# Antibody Fv mutants against a Katanobacteria oxidoreductase FAD/NAD(P)-binding domain-containing protein

Target sequence (residues written without a prefix): MFLATGSGCAPFRCMIEHALREKGYTKPITLYIGLNHSQDVFWIDYLENLKREFTNFNYKIAVWKPDNSWKGHVGFITDLVKQDYPDASQCSAYLCGAKPMIDSATELLKQLGCLEKRIYMEKF

Starting Fv (H: for heavy, L: for light, each chain numbered sequentially): VH: EVQLVESGGGLVQPGGSLRLSCAASGFTFDDYLMHWVRQAPGKGLEWVASIIPESGYAYYADSVKGRFTISADTSKNTAYLQMNSLRAEDTAVYYCARTDLNREYELYFDYWGQGTLVTVSS VL: DIQMTQSPSSLSASVGDRVTITCRASQSIADFLAWYQQKPGKAPKLLIYSADTLQSGVPSRFSGSRSGTDFTLTISSLQPEDFATYYCQQYYDLSSSGLTFGQGTKVEIK

Structure prediction before any mutation:
Amino acid sequence: MFLATGSGCAPFRCMIEHALREKGYTKPITLYIGLNHSQDVFWIDYLENLKREFTNFNYKIAVWKPDNSWKGHVGFITDLVKQDYPDASQCSAYLCGAKPMIDSATELLKQLGCLEKRIYMEKF
Amino acid sequence: EVQLVESGGGLVQPGGSLRLSCAASGFTFDDYLMHWVRQAPGKGLEWVASIIPESGYAYYADSVKGRFTISADTSKNTAYLQMNSLRAEDTAVYYCARTDLNREYELYFDYWGQGTLVTVSS
Amino acid sequence: DIQMTQSPSSLSASVGDRVTITCRASQSIADFLAWYQQKPGKAPKLLIYSADTLQSGVPSRFSGSRSGTDFTLTISSLQPEDFATYYCQQYYDLSSSGLTFGQGTKVEIK
Repeated sequence: MFLATGSGCAPFRCMIEHALREKGYTKPITLYIGLNHSQDVFWIDYLENLKREFTNFNYKIAVWKPDNSWKGHVGFITDLVKQDYPDASQCSAYLCGAKPMIDSATELLKQLGCLEKRIYMEKF
Repeated sequence: EVQLVESGGGLVQPGGSLRLSCAASGFTFDDYLMHWVRQAPGKGLEWVASIIPESGYAYYADSVKGRFTISADTSKNTAYLQMNSLRAEDTAVYYCARTDLNREYELYFDYWGQGTLVTVSS
Repeated sequence: DIQMTQSPSSLSASVGDRVTITCRASQSIADFLAWYQQKPGKAPKLLIYSADTLQSGVPSRFSGSRSGTDFTLTISSLQPEDFATYYCQQYYDLSSSGLTFGQGTKVEIK
């Protein structure tokens, strides 16, 4: 799984495309994108096309400060990970974003059974 | 100067209703998550509800779900707590408090109002 | 649900004493913990957030620390204005566990 806030999405796009197109990775990949505002949502056409092309790829968006037009998840991407992976013992996780997200996600993933050595992070 | 001023407390019978207000000033209201926290006489603090003012998205403690509704009016810089089906155990001082929404995941209360007393008694 | 257990429930101390209050979380909450001071008839006041970060304007005699799920508030030299009730609060998982407080620790004059 890939967890990103803000500009952290850009490096993950390249990594995910490399795994899917060059390496032929077939296990599930989920990209979680955390944004402050619903106006910041981007790449929807790109992500939808990638999802149609690769059945093992999915993405989810959480918005913390939405306006009334937002119909998706309000809150944090960690909420979505908890819903999707009640057991994360077989997962690898890549985290990129602000320190509070990285700390919250790291602690959650360990509680869900993800091995600490399989949690990779980079702060921007 | 930051201010949070609660009002609307009083005496009410069991099964009754009451609406609390929290008037905010001295800060940008839409930048903050607004909360209600209560304290029964001689007891500890209990979180009640939270709201994101612009969207109206709200969170509730299990003890008040279905009976209480938190709301906000951003044009008046005011949060509300509508309390229905009141019980004796809802007797408390009700504080409003705020959390800076721009500090993602940092959900501590950096400022509290002085509270308003709600008494539920026959 | 995340339960916060404070100890002791009360203590008596003299001005100048070192005071230590502990708070235990029922599960890991990382550093998502705050400490508040409440004087009688007054609203709570934020002292510490993120387990060990001192809020602006709070005297440096207050400090916080974490060891696993155990959190400690320390007053290095108790002052007359420090006689109050102290609460810890977790803010790890609002959407499923809400925001929960410890039951409080009353610090009284010996």

All structures and binding effects here, however plausible, are computed rather than measured.

## 1. L:S95R

What L:S95R produces is much weaker predicted binding than that of the starting design, the current lead. In CDR-L3, L:S95 donates a hydrogen bond to the target's D79. Arginine could in principle pair with that carboxylate, but the mutant cannot be placed reliably on the target, so the contacts leave the drop unexplained.

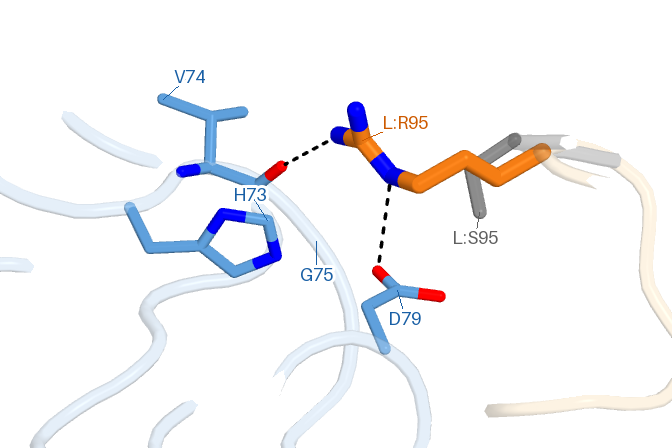
L:S95R near target H73, V74, G75 and D79, with the old side chain gray, the new one orange and target residues blue. Each close-up shows one of several predicted models, with close polar atoms joined by dashes; some don't hold up in repeat predictions, and the text doesn't count them.

## 2. H:L101W, H:Y105W, L:S95I

Combining H:L101W, H:Y105W and L:S95I yields a binder predicted to grip the target far less firmly than the current lead. In CDR-H3, H:L101 lies against W64 and K65, with a backbone hydrogen bond to W64. H:Y105 nestles among F76, P100, M101 and S104 and hydrogen-bonds to T78. The mutant's position is uncertain. The tryptophans may crowd these sites, and isoleucine cannot replace serine's bond to D79.

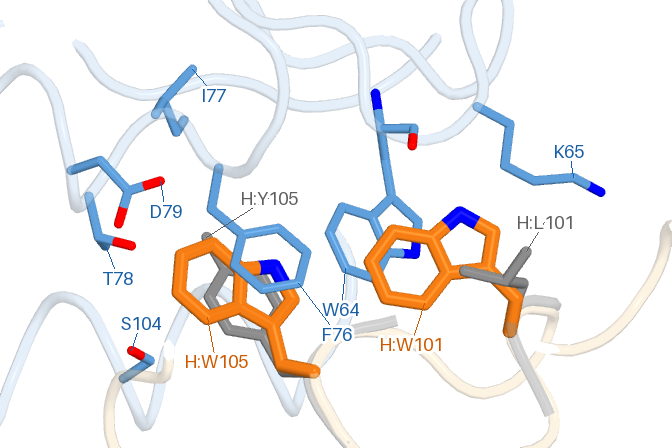
H:Y105W and H:L101W, laid onto the earlier design's pose, near target W64, K65, F76 and T78.

## 3. H:N102S, H:Y105L, L:Q27H

If H:N102S, H:Y105L and L:Q27H were made, binding would probably be severely compromised. In the lead, H:N102 of CDR-H3 hydrogen-bonds to K65, while L:Q27 of CDR-L1 only grazes Q111. No dependable complex emerges. Removing the ring and hydroxyl of H:Y105 is a plausible cause, though the shorter serine might also fall short of K65.

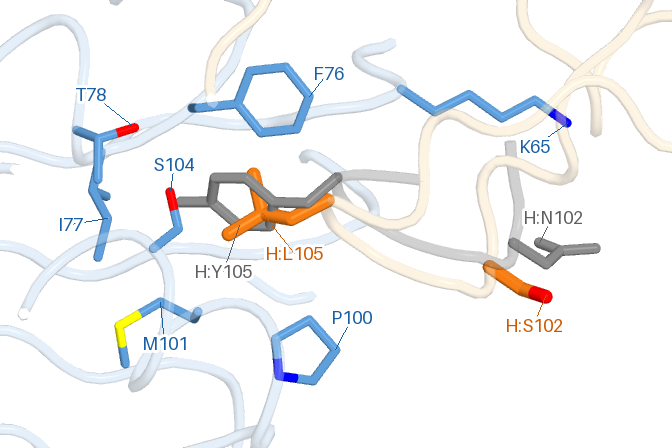
H:Y105L and H:N102S near target K65, F76, T78 and M101.

## 4. H:D30S, L:Y92F, L:S95R

With H:D30S, L:Y92F and L:S95R on the binder, predicted affinity increases relative to the current lead. L:R95 now forms a salt bridge with D79, lies along H73 and D79, and hydrogen-bonds to the V74 backbone. Also in CDR-L3, L:F92 gives up tyrosine's hydrogen bonds to Q111 and the L108 backbone and rests on E107 and L108. In CDR-H1, H:S30 brushes K65, where aspartate had no lasting contact.

Since L:S95R fares badly alone, its effect seems to depend on the accompanying swaps, and none can take sole credit. All three carry forward as the current lead.

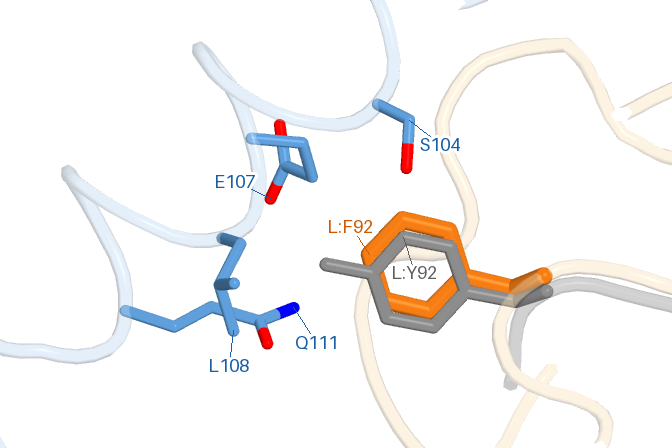
L:Y92F near target S104, E107, L108 and Q111.

## 5. H:N102D, H:E106I

When H:N102D and H:E106I are introduced, the modelled complex is about as tight as the lead's. Aspartate turns the hydrogen bond with K65 into a salt bridge, and isoleucine in CDR-H3 packs against P100, which glutamate hardly reached. Both look chemically suitable, so the contacts do not explain the absence of a gain. The lead stays.

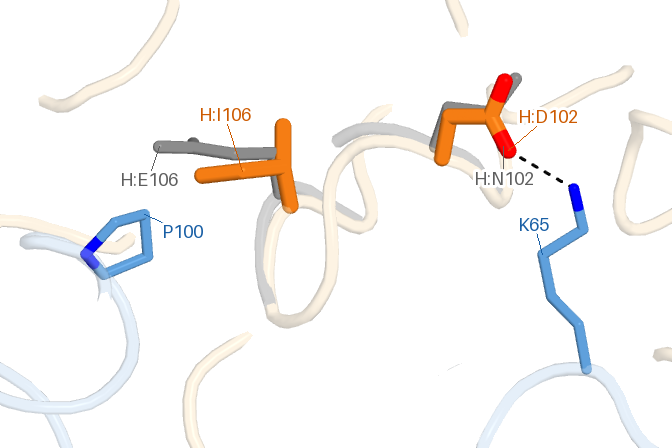
H:N102D and H:E106I near target K65 and P100.

## 6. H:L101A, H:Y105S, H:L107F

The set H:L101A, H:Y105S and H:L107F is expected to weaken the complex greatly. Both CDR-H3 leucines contact W64 in the lead, while H:Y105 covers the patch around F76 and M101. The mutant has no trustworthy binding mode. Alanine and serine presumably remove too much packing surface, and the effect of phenylalanine cannot be separated from theirs.

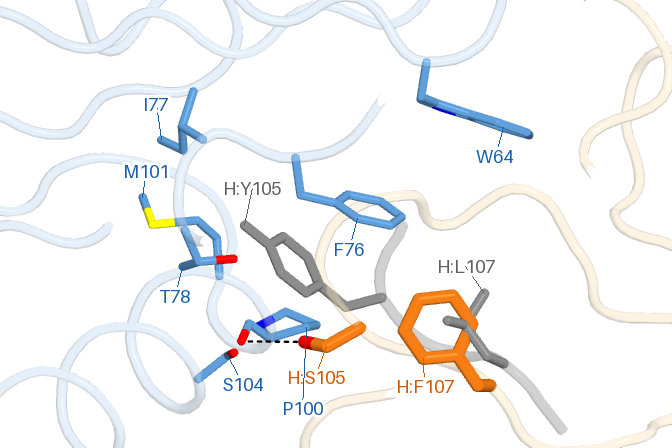
H:Y105S and H:L107F near target W64, F76, T78 and M101.

## 7. H:N102D, L:L94F

What H:N102D with L:L94F produces is tighter predicted binding. H:D102 again forms a salt bridge with K65. In CDR-L3, neither leucine nor phenylalanine at L:94 holds a steady target contact here, but nearby L:F92 gains packing on S104, perhaps through a small shift of the loop. H:N102D brought no net gain alongside H:E106I, so the salt bridge may not be the whole explanation. Both swaps join the current lead.

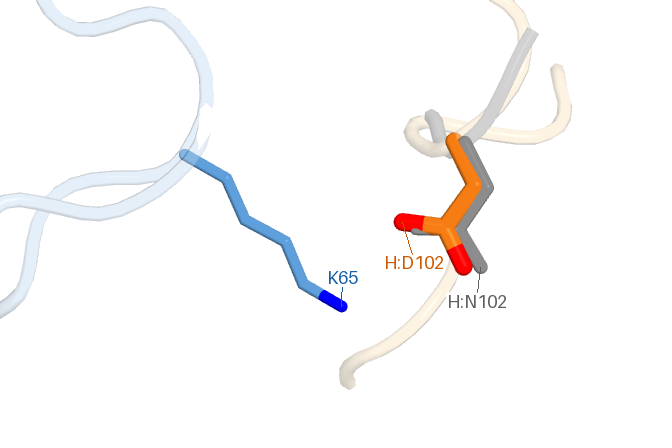
H:N102D near target K65.

## 8. H:L101W, H:E104H, H:Y105L

Making H:L101W, H:E104H and H:Y105L yields a binder predicted to hold the target far less firmly than the current lead. These swaps alter the CDR-H3 stretch spanning W64 and F76, including H:E104, which leans on F76. The mutant's placement is unresolved. As in mutants 2 and 3, excess bulk at H:101 or loss of the tyrosine could be responsible.

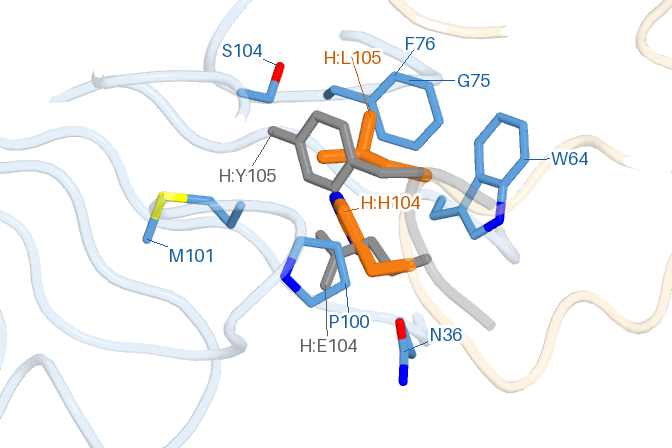
H:Y105L and H:E104H near target W64, F76, P100 and M101.

## 9. H:Y105F

If H:Y105F were made, binding would probably be compromised. Phenylalanine keeps the ring's packing against F76, T78, P100, M101 and S104 but cannot hydrogen-bond to T78. Neighbouring H:E104 also loses its contact with F76. This single swap suggests that the hydroxyl matters in itself, perhaps by fixing the ring and its loop in position.

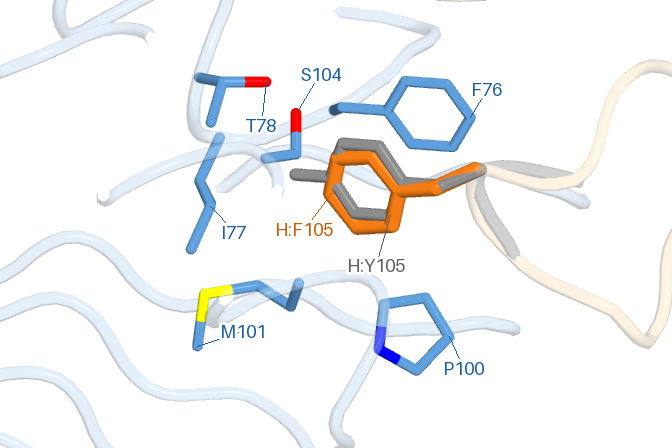
H:Y105F near target F76, T78, P100, M101 and S104.

## 10. H:E104P

With H:E104P on the binder, predicted affinity rises above the current lead's. This CDR-H3 position trades glutamate's contact with F76 for proline packing against W64. Proline rings sit well on aromatic faces and restrict the backbone, so the gain may reflect better packing, a stiffer loop or removal of a charge from a nonpolar patch. The swap enters the current lead.

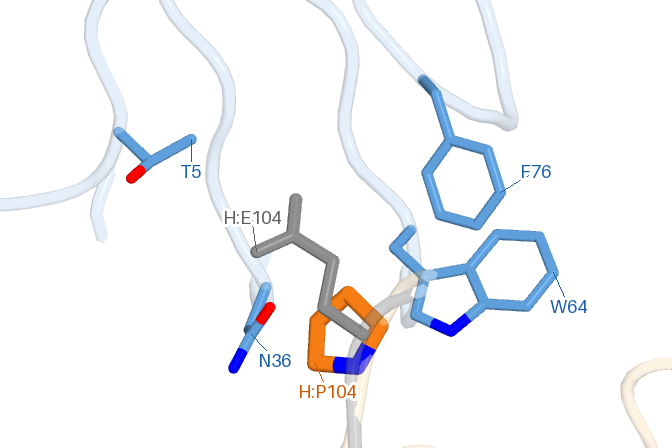
H:E104P near target N36, W64 and F76.

## 11. H:L33V

When H:L33V is introduced, the modelled complex is weaker. In CDR-H1, leucine packs against W64, whereas the shorter valine scarcely reaches it. The salt bridge from L:R95 to D79 also disappears. Reach seems to matter here, and losing it may disturb the fit elsewhere.

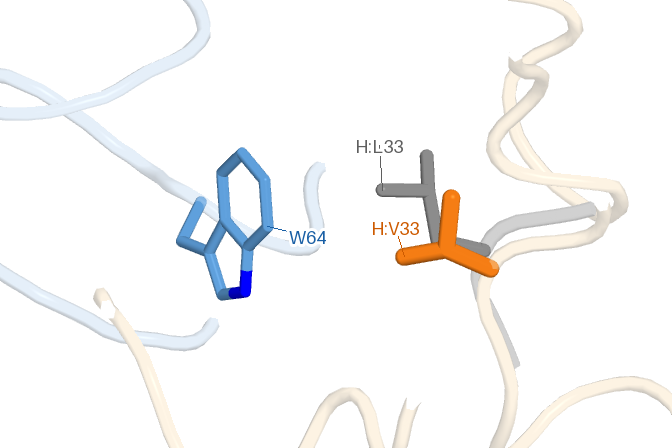
H:L33V near target W64.

## 12. H:S30D, H:L33I, L:R95P

Together, H:S30D, H:L33I and L:R95P are expected to weaken the complex. Proline only skims D79, forfeiting arginine's salt bridge, its packing on H73 and its bond to the V74 backbone. H:I33 still contacts W64, though H:L107 no longer does, and H:D30 loses serine's faint touch on K65. The arginine is the most visible loss, but its share is not isolated.

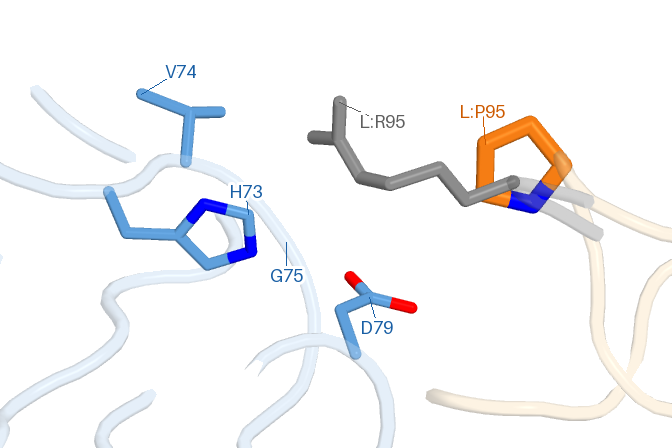
L:R95P near target H73, V74, G75 and D79.

## 13. H:I52G, L:S96D

What H:I52G with L:S96D produces is essentially unaltered predicted binding. In CDR-L3, aspartate replaces serine's hydrogen bond to K82 with a salt bridge and packing. In CDR-H2, glycine removes marginal contacts with W64 and V74. Meanwhile L:R95 loses its bond to V74 and its salt bridge with D79, so gains and losses may cancel. The lead is unchanged.

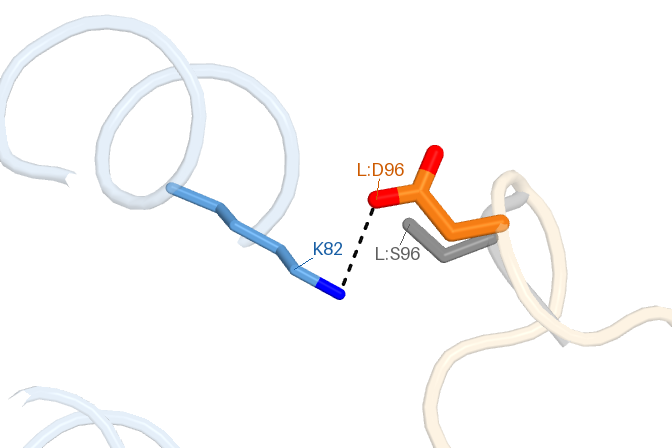
L:S96D near target K82.

## 14. L:F32S

L:F32S yields a binder predicted to grip the target less firmly than the current lead. The CDR-L1 phenylalanine covers D103 and S104 on a target helix, while serine retains only a glancing contact with S104. L:D31 also ends up near the like-charged D103. Lost surface and charge repulsion probably both contribute.

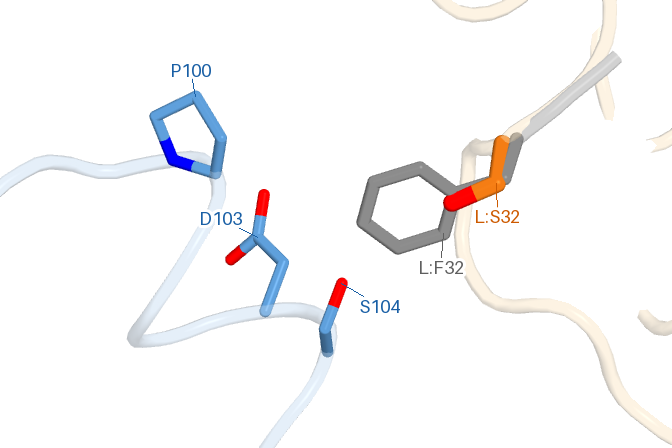
L:F32S near target P100, D103 and S104.

## 15. H:E54S, H:P104L, L:S96I

If H:E54S, H:P104L and L:S96I were made, binding would probably suffer heavily. In the lead, H:E54 of CDR-H2 lightly touches P66, D67 and N68, H:P104 rests on W64, and L:S96 hydrogen-bonds to K82. No reliable arrangement is found for the mutant. Leucine lacks proline's backbone constraint and isoleucine offers lysine no polar partner, either of which could matter.

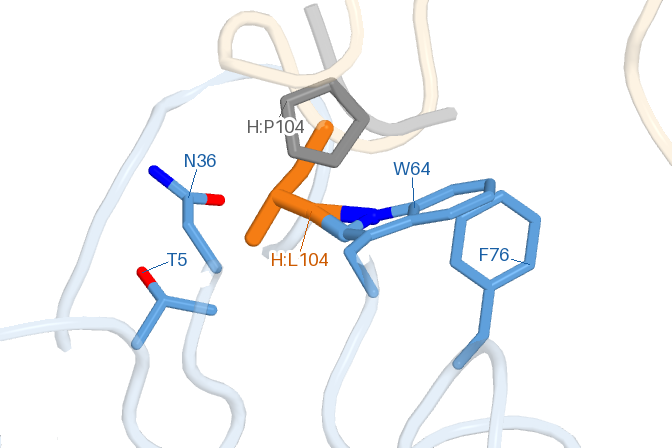
H:P104L near target N36, W64 and F76.

## 16. L:S28R, L:F92D

With L:S28R and L:F92D on the binder, predicted affinity falls far below the current lead's. In CDR-L1, L:S28 fits against E107 and hydrogen-bonds to it, while its backbone bonds to Q111. L:F92 lies across S104, E107, L108 and Q111. The mutant cannot be positioned with confidence. Aspartate would replace a broad ring with a negative charge beside E107, and arginine may be too large for serine's place.

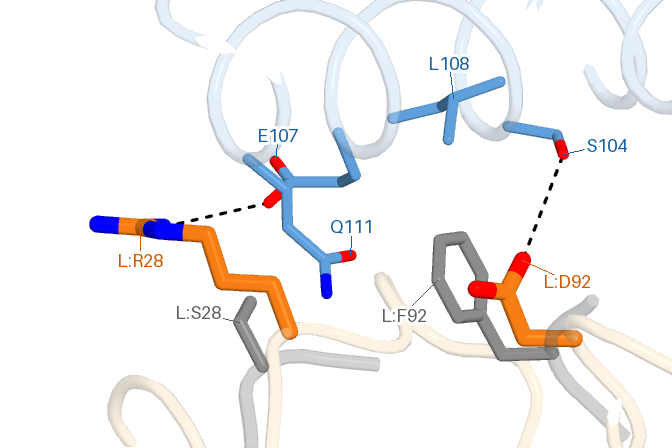
L:F92D and L:S28R near target S104, E107, L108 and Q111.

## 17. H:S55L, L:F92W

When H:S55L and L:F92W are introduced, the modelled complex is much weaker. In CDR-H2, leucine extends serine's contact with P66 to D67 and N68. Tryptophan keeps E107, L108 and Q111 but loses S104. Elsewhere, H:L33 leaves W64, L:R95 leaves H73, L:Q27 loses a hydrogen bond to Q111, and L:D31 approaches D103. The added bulk may shift the whole Fv, though either swap could be responsible.

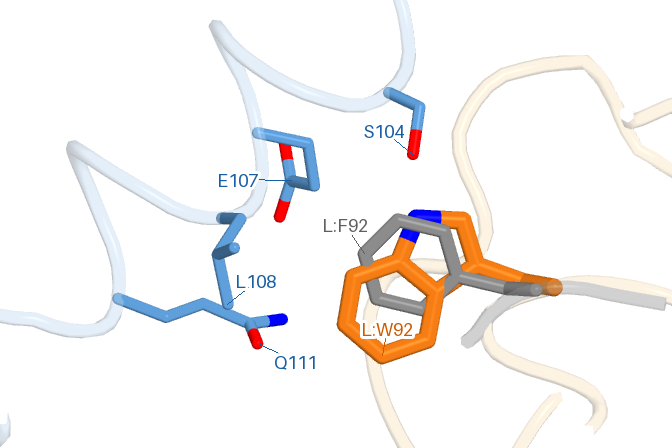
L:F92W near target S104, E107, L108 and Q111.

## What the predictions favor

The best design overall is mutant 10, which carries H:D30S, H:N102D, H:E104P, L:Y92F, L:L94F and L:S95R. It has a confidently modelled interface and is predicted to bind far better than the start.

Final sequence: VH: EVQLVESGGGLVQPGGSLRLSCAASGFTFSDYLMHWVRQAPGKGLEWVASIIPESGYAYYADSVKGRFTISADTSKNTAYLQMNSLRAEDTAVYYCARTDLDRPYELYFDYWGQGTLVTVSS VL: DIQMTQSPSSLSASVGDRVTITCRASQSIADFLAWYQQKPGKAPKLLIYSADTLQSGVPSRFSGSRSGTDFTLTISSLQPEDFATYYCQQYFDFRSSGLTFGQGTKVEIK

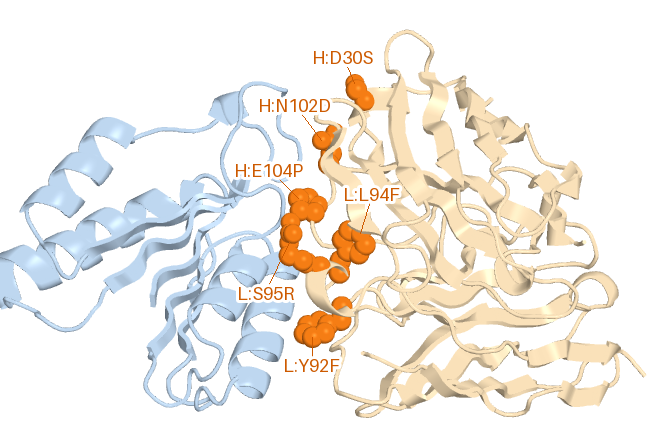
The whole final complex, with the target pale blue, the binder pale orange and side chains that differ from the start as orange spheres.

On the target's loops, the predictions favor a close nonpolar enclosure for W64. In the final model this comes from leucines at H:33, H:101 and H:107, proline at H:104 and phenylalanine at L:94. Beside it, K65 pairs with aspartates at H:31 and H:102. The patch formed by F76, T78, P100 and M101 favors tyrosine at H:105, with its ring for packing and its hydroxyl for T78. Every mutant that replaces it fares worse.

The light chain takes the helical surface from D103 to Q111, where the predictions favor phenylalanines at L:32 and L:92, with a small polar serine at L:28. K82 takes polar or acidic partners at L:93 and L:96. Arginine at L:95 suits D79 and the V74 backbone, but appears favorable only in company with H:D30S and L:Y92F.

The predictions argue against trimming side chains that cover W64 or S104, and against removing the H:105 hydroxyl. More tentatively, since the evidence comes from combined swaps, they disfavor tryptophan at H:101, H:105 or L:92 and negative charge beside E107. An added salt bridge or contact does not guarantee a predicted gain, especially when established contacts are lost elsewhere.